The target is the bacterial acyl-coenzyme A thioesterase THEM4, possibly just one domain of it. The site is a patch of beta strands and adjoining loops that mixes basic and hydrophobic side chains, and the binder is a 91-residue miniprotein. All structures and binding changes here are computed, and none has been checked by measurement.

Target sequence: MNPLASTANRCFVCGNGNPIGLNVRFRLDGDVCRAEFTPGEAHVGYDGVTHGGILFSLLDDVMANYVFLRGERCYTAKAEVRYRAALPVGIRVALEGRQVRRKGRLVVLQGRVIRADTDEVVAEATGSFMVEDQQEHKGMVERARPPGAI

Starting binder: NVDSDGNVIVDEQFRFMFLTTMEALRNIRDVFEAEVRRGDYDSDDIDFYLNAVDIFYDHLRYVAPRLYSRSERRRLRRAIDDLERLIRREQ

Replacements are always in the binder. Each variant is compared with the parent sequence, meaning the best design up to that point.

## Variant 1

Bearing Glu12→Tyr + Glu35→Tyr + Tyr49→Trp, the binder is predicted to bind far less strongly. No reliable pose emerges. Loop residue Glu12 has no steady partner, but Glu35 in helix 1 forms a salt bridge with target Lys103, and Tyr49 in helix 2 rests against that lysine. Disturbing both may be the problem.

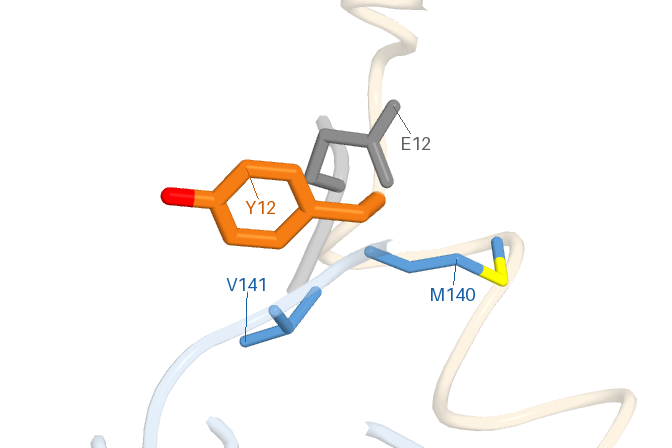
Glu12→Tyr overlaid on the parent pose near target Met140 and Val141, with the old side chain gray, the new one orange and target residues blue. The close-ups each come from a single predicted structure, whose polar contacts are dashed; the discussion ignores those that don't recur across predictions.

## Variant 2

Glu23→Trp + Asn27→His + Ala52→Ile leaves the predicted hold much looser, again without a credible pose. In the parent, Asn27 in helix 1 hydrogen-bonds to the backbone of target Arg105, while Glu23 and Ala52 only graze target Arg105 and Leu106, respectively. All three side chains grow, so crowding is possible.

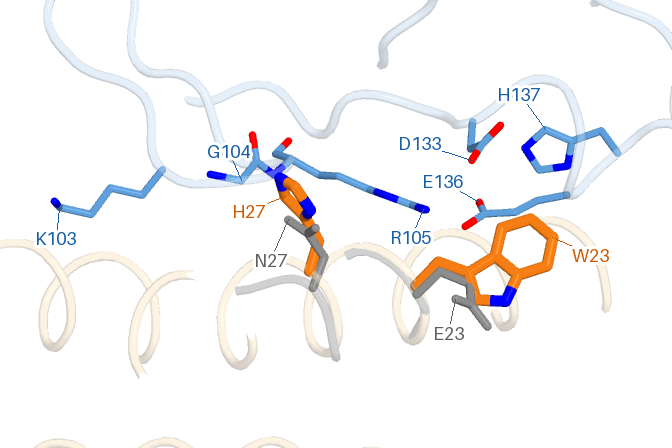
Asn27→His and Glu23→Trp overlaid on the parent pose, with target Gly104, Arg105 and Asp133.

## Variant 3

With Asn27→His + Glu35→Gln, predicted binding suffers badly, and the binder cannot be placed with confidence. Glutamine keeps glutamate's shape but lacks the charge that pairs with target Lys103. His27 also appears in variant 2, so either replacement could be responsible.

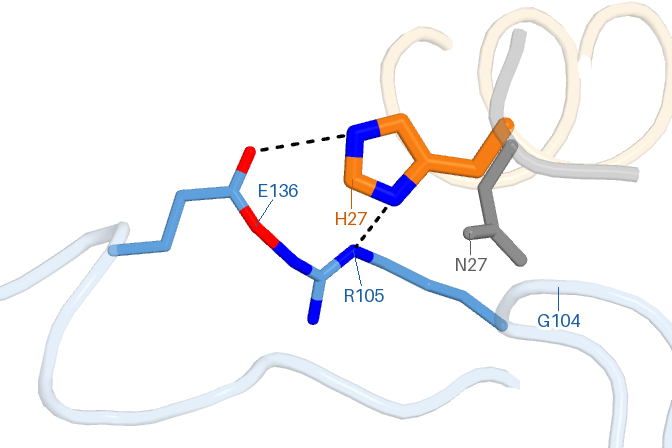
Asn27→His beside target Gly104, Arg105 and Glu136.

## Variant 4

There is reason to expect that Glu12→Leu + Gln13→Asp + Glu23→Gln makes binding far weaker. No dependable pose is found. The original residues touch the target lightly at most, so their contacts do not explain this.

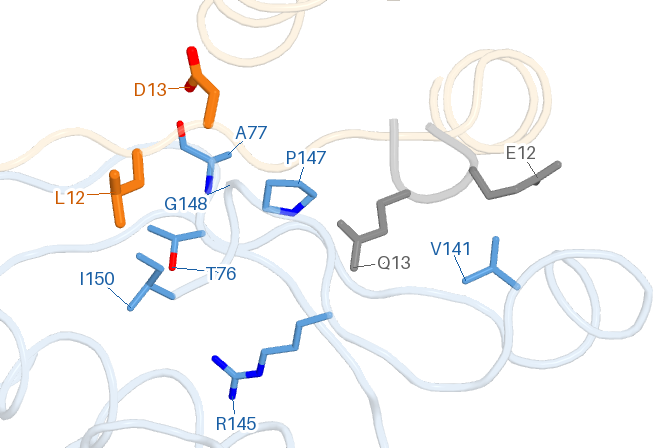
Glu12→Leu and Gln13→Asp overlaid on the parent pose, near target Thr76, Ala77 and Pro147.

## Variant 5

Should Glu12→Gly + Met17→Gln be made, recognition is predicted to improve. Neither new loop residue has a steady contact, and Met17 only brushed target Tyr75. However, the pose shifts: binder Asn51 gains hydrogen bonds to target Lys78 and Ser128, and binder Ile55 reaches target Leu106, while binder Thr20 and Ala24 lose their packing. Glycine's flexibility may let the loop settle differently. Both replacements are carried forward.

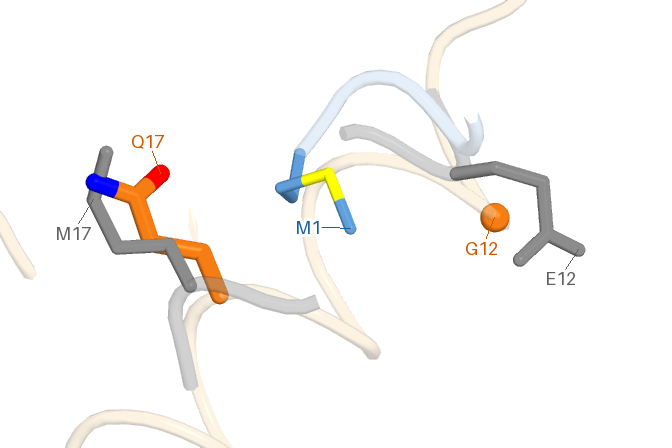
Met17→Gln and Glu12→Gly, with the old binder overlaid on the new pose and target Met1 drawn.

## Variant 6

Bearing Arg15→Pro + Thr20→Tyr + Asn27→Ser, the binder is predicted to bind more strongly. Pro15 lies against target Tyr75, where the arginine had no steady contact, and may stiffen the loop. Ser27 keeps the hydrogen bond to the target's Arg105 backbone and nestles against its Gly104, while Tyr20 merely skims its Asp133. As the pose shifts, binder Ala24 regains target Arg105 and binder Asp44 loses a backbone hydrogen bond to target Arg101. The credit cannot be divided, and all three join the parent sequence.

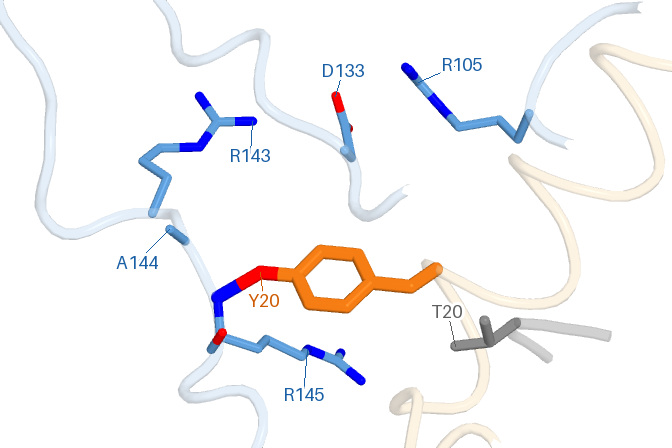
Thr20→Tyr with target Arg105, Asp133 and Arg143.

## Variant 7

Glu35→Trp + Tyr49→Glu leaves the modelled grip far looser, with no trustworthy pose. Both residues contact target Lys103 in the parent. Putting an acid at position 49 apparently cannot make up for losing the original salt bridge and aromatic packing together.

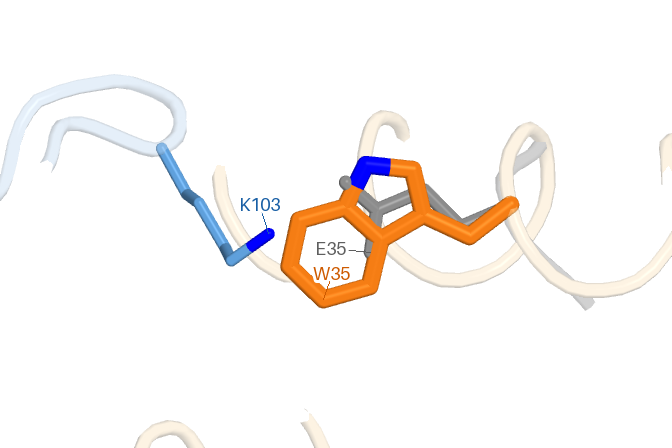
Glu35→Trp overlaid on the parent pose beside target Lys103.

## Variant 8

With Phe14→Ile + Leu19→Met + Ile28→Gln, predicted binding drops sharply. Loop residue 14 loses target Met130, and position 19 has no steady contact either way. In helix 1, Gln28 trades packing against target Leu106 for hydrogen bonds to the target backbone at Lys103, Arg105 and Leu106, and the pose moves. New hydrogen bonds seem poor compensation for lost hydrophobic contact here.

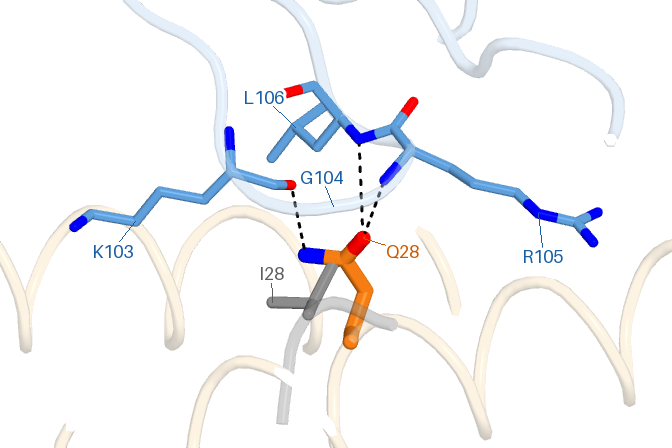
Ile28→Gln with target Lys103, Gly104, Arg105 and Leu106.

## Variant 9

Expect Gln13→Ile + Phe14→Lys + Phe48→Leu to make binding much weaker. In a shifted pose, position 13 loses its backbone hydrogen bond with target Thr76, and position 14 loses target Met130. Phe48 in helix 2 spans target Arg101, Arg102, Lys103, Leu106 and Val108, whereas the smaller leucine misses Arg102 and Leu106. A broad ring probably covers this surface better.

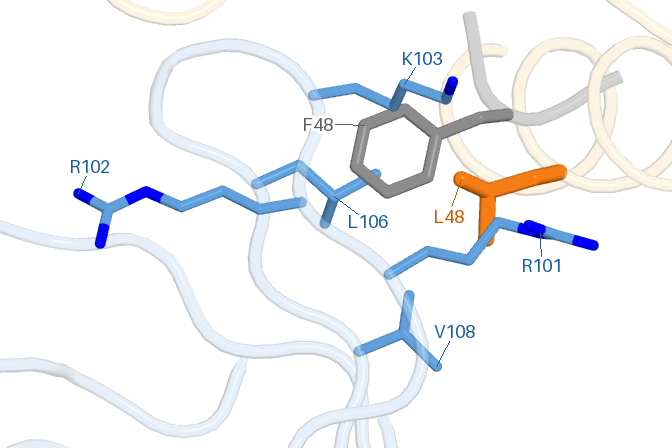
Phe48→Leu against target Arg101, Arg102, Lys103, Leu106 and Val108.

## Variant 10

Should Val8→Ile + Asp11→Tyr be made, recognition is expected to improve. Both sit in the binder strand that pairs with the target's sheet. Like valine, Ile8 makes a backbone hydrogen bond with target Val81 and leans on target Tyr83. Tyr11 packs against target Lys78, which the aspartate hardly reached, and binder Asp54 gains a salt bridge to that lysine. An aromatic ring suits lysine's long hydrocarbon stem. Both replacements are kept.

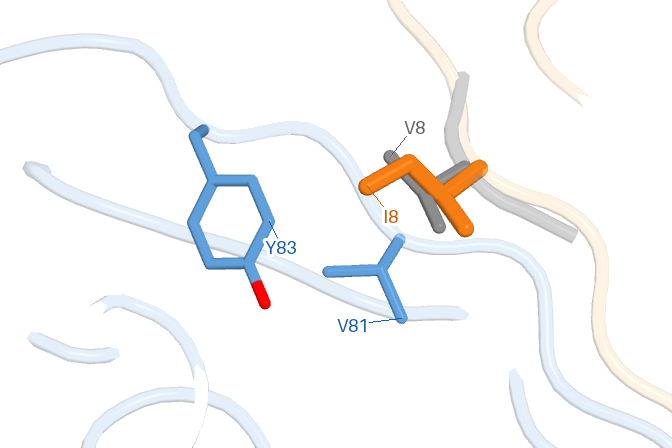
Val8→Ile beside target Val81 and Tyr83.

## Variant 11

Bearing Phe14→Tyr + Ala24→Leu, the binder is predicted to bind less strongly. Phe14 now contacts target Tyr75, Ala77 and Met130, but tyrosine keeps only Tyr75 and picks up target Met140. Leu24 in helix 1 adds target Met130, yet binder Pro15, Phe16 and Ser27 each lose a packing contact. The hydroxyl or the bulkier leucine may unseat the loop.

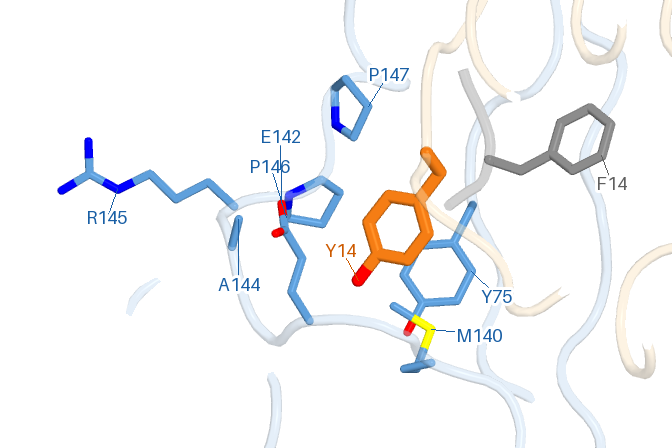
Phe14→Tyr with target Tyr75, Met140 and Pro146.

## Variant 12

Gln17→Trp + Tyr20→Thr + Glu23→Leu leaves the predicted hold looser. Trp17 finds new packing with target Glu142 and Pro147, while positions 20 and 23 remain marginal. Elsewhere, salt bridges from binder Asp44 to target Arg101 and from binder Asp54 to target Lys78 disappear, which may outweigh the gain.

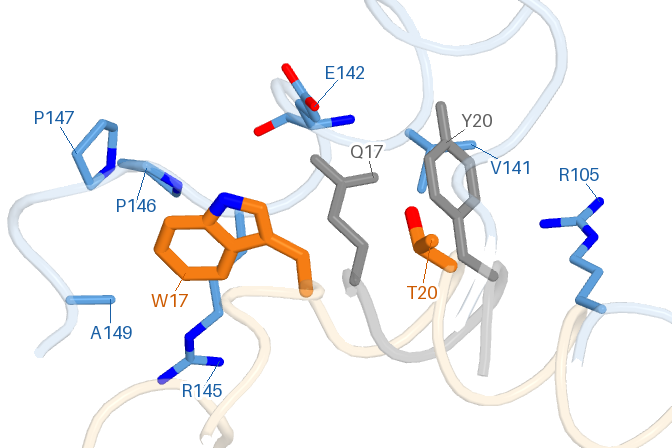
Tyr20→Thr and Gln17→Trp with target Arg105, Glu142 and Pro147.

## Variant 13

With Ile28→Asp + Asp54→Glu, computed binding suffers. Asp28 still touches target Leu106 and adds a salt bridge to target Arg105, but the longer Glu54 loses the bridge to target Lys78. The pose shifts, bringing binder Leu19 onto target Met130 as binder Phe14 and Phe16 leave it. Charge pairing seems to depend on reach as well as sign.

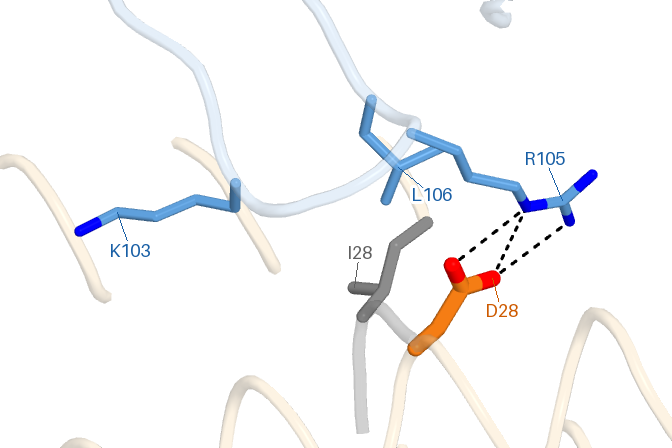
Ile28→Asp with target Lys103, Arg105 and Leu106.

## Variant 14

There is reason to expect that Gln13→Asp + Asn51→Pro makes binding far weaker. Asp13 gains a backbone hydrogen bond with target Thr76, but Pro51 gives up the bonds to target Lys78 and Ser128 and may distort helix 2. Binder Phe14 and Phe16 also lose packing.

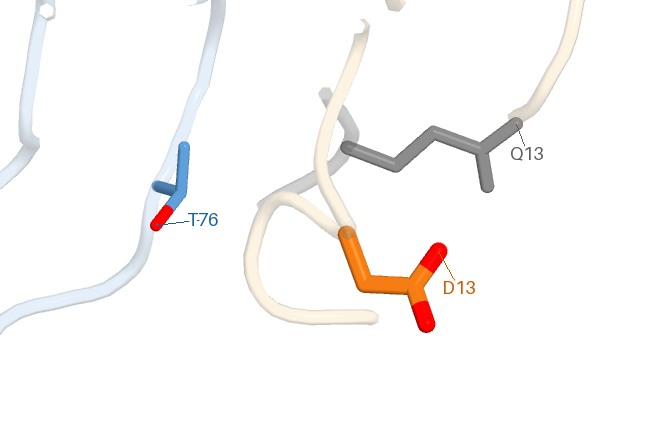
Gln13→Asp beside target Thr76.

## Variant 15

Should Phe14→Ser + Glu23→Gln + Asp45→Glu be made, recognition is predicted to deteriorate severely. Glu45 in helix 2 keeps the salt bridges to target Arg101 and Lys103, though some nearby contacts lapse, and position 23 stays peripheral. Ser14 loses all the ring's packing, making it the likeliest cause.

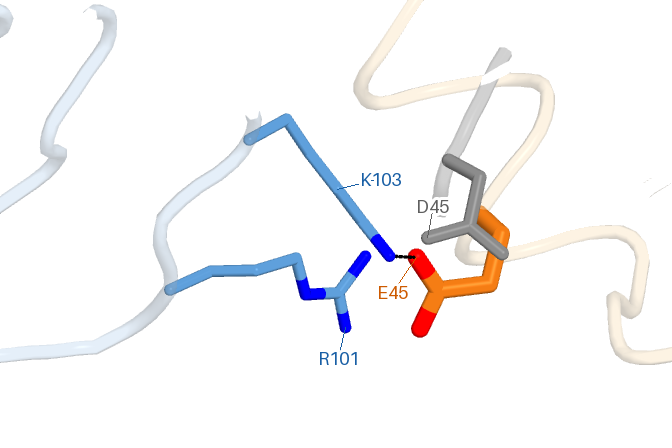
Asp45→Glu with target Arg101 and Lys103.

## Variant 16

Bearing Asp5→Asn + Ile8→Val, the binder is predicted to bind with about the same strength, and the parent sequence stays. The backbone hydrogen bonds to target Arg82 and Val81 persist, as does packing against target Tyr83. Since valine seems adequate, Tyr11 may account for the gain in variant 10.

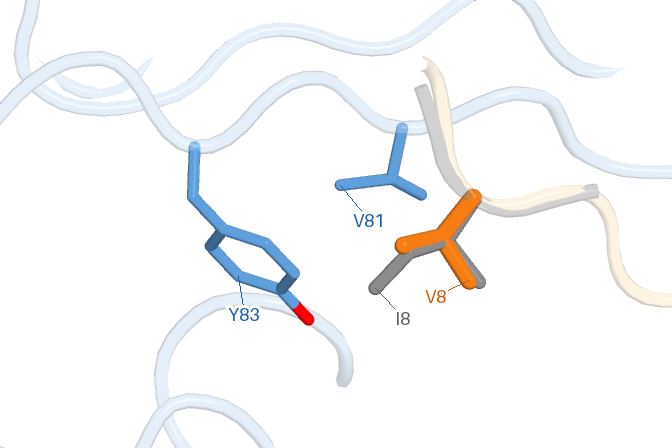
Ile8→Val beside target Val81 and Tyr83.

## Variant 17

Ile9→Met + Ala52→Pro leaves the predicted hold far looser, and no convincing pose remains. The parent's Ile9, a good strand former, lies against target Lys78, while Ala52 just reaches target Leu106. Proline could disrupt helix 2, although methionine cannot be cleared.

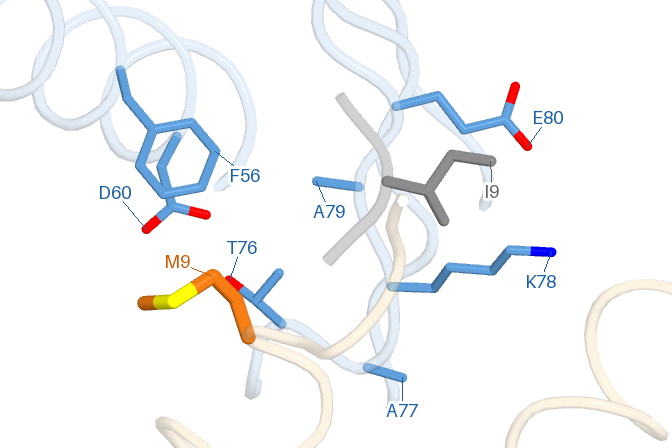
Ile9→Met overlaid on the parent pose near target Lys78, Ala79 and Glu80.

## Variant 18

With Asn7→Glu + Ser27→Tyr + Ile55→Met, predicted binding falls steeply. Glu7 in the binder's strand pairs with target Arg82 but sits near the like-charged target Glu80. Tyr27 preserves the bond to the target's Arg105 backbone. Met55 loses packing against target Lys78, and binder Phe16 loses target Met130 and Glu132. No single culprit stands out.

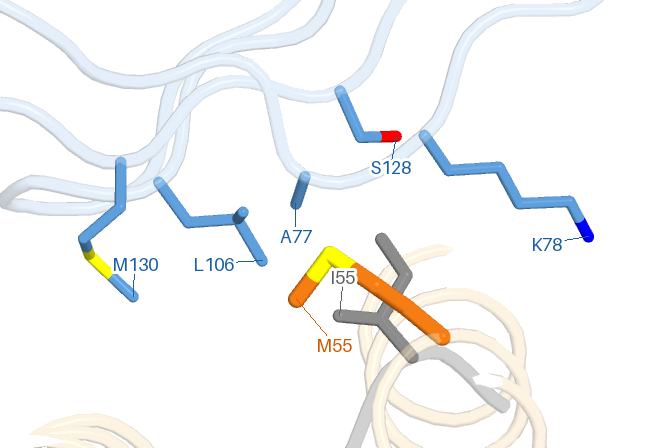
Ile55→Met with target Ala77, Lys78, Leu106 and Met130.

## What the target wants

The best design is variant 10, with a confidently modelled interface and far better predicted binding than the start. It carries Val8→Ile + Asp11→Tyr + Glu12→Gly + Arg15→Pro + Met17→Gln + Thr20→Tyr + Asn27→Ser.

Final binder: NVDSDGNIIVYGQFPFQFLYTMEALRSIRDVFEAEVRRGDYDSDDIDFYLNAVDIFYDHLRYVAPRLYSRSERRRLRRAIDDLERLIRREQ

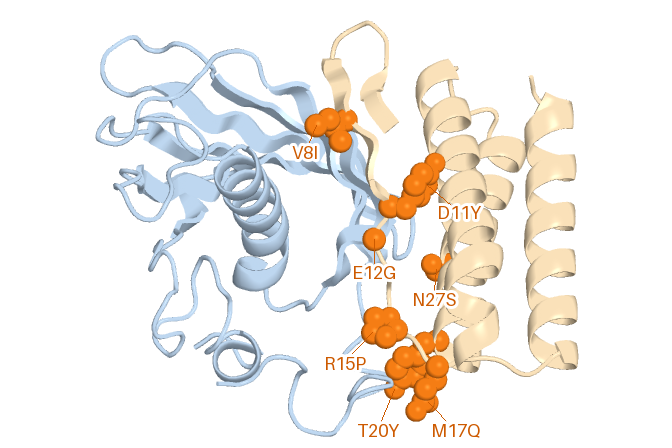
The final complex, with the target pale blue, the binder pale orange and side chains that differ from the start as orange spheres.

The predictions favor a strand that extends the target's sheet, with binder positions 8, 10 and 12 making backbone hydrogen bonds to target Val81, Ala79 and Ala77. Valine or isoleucine suits position 8, and glycine position 12. Next, binder Phe14, Pro15 and Phe16 form a nonpolar loop over target Tyr75 and Met130, while binder Ile28, Phe48 and Ile55 cover target Leu106. Binder Ser27 hydrogen-bonds to the target's Arg105 backbone.

The target's basic residues call for both packing and well-placed acids. Binder Glu35, Asp44 and Asp45 serve target Arg101 and Lys103, alongside the rings of binder Phe48 and Tyr49. Binder Ile9, Tyr11, Asn51 and Asp54 surround target Lys78.

The predictions argue against replacing binder Phe14, removing the charge at 35, making 28 polar, shrinking 48 or putting proline into helix 2. Each was tried only alongside other replacements, so these cautions are inferences, best supported at positions 14 and 35.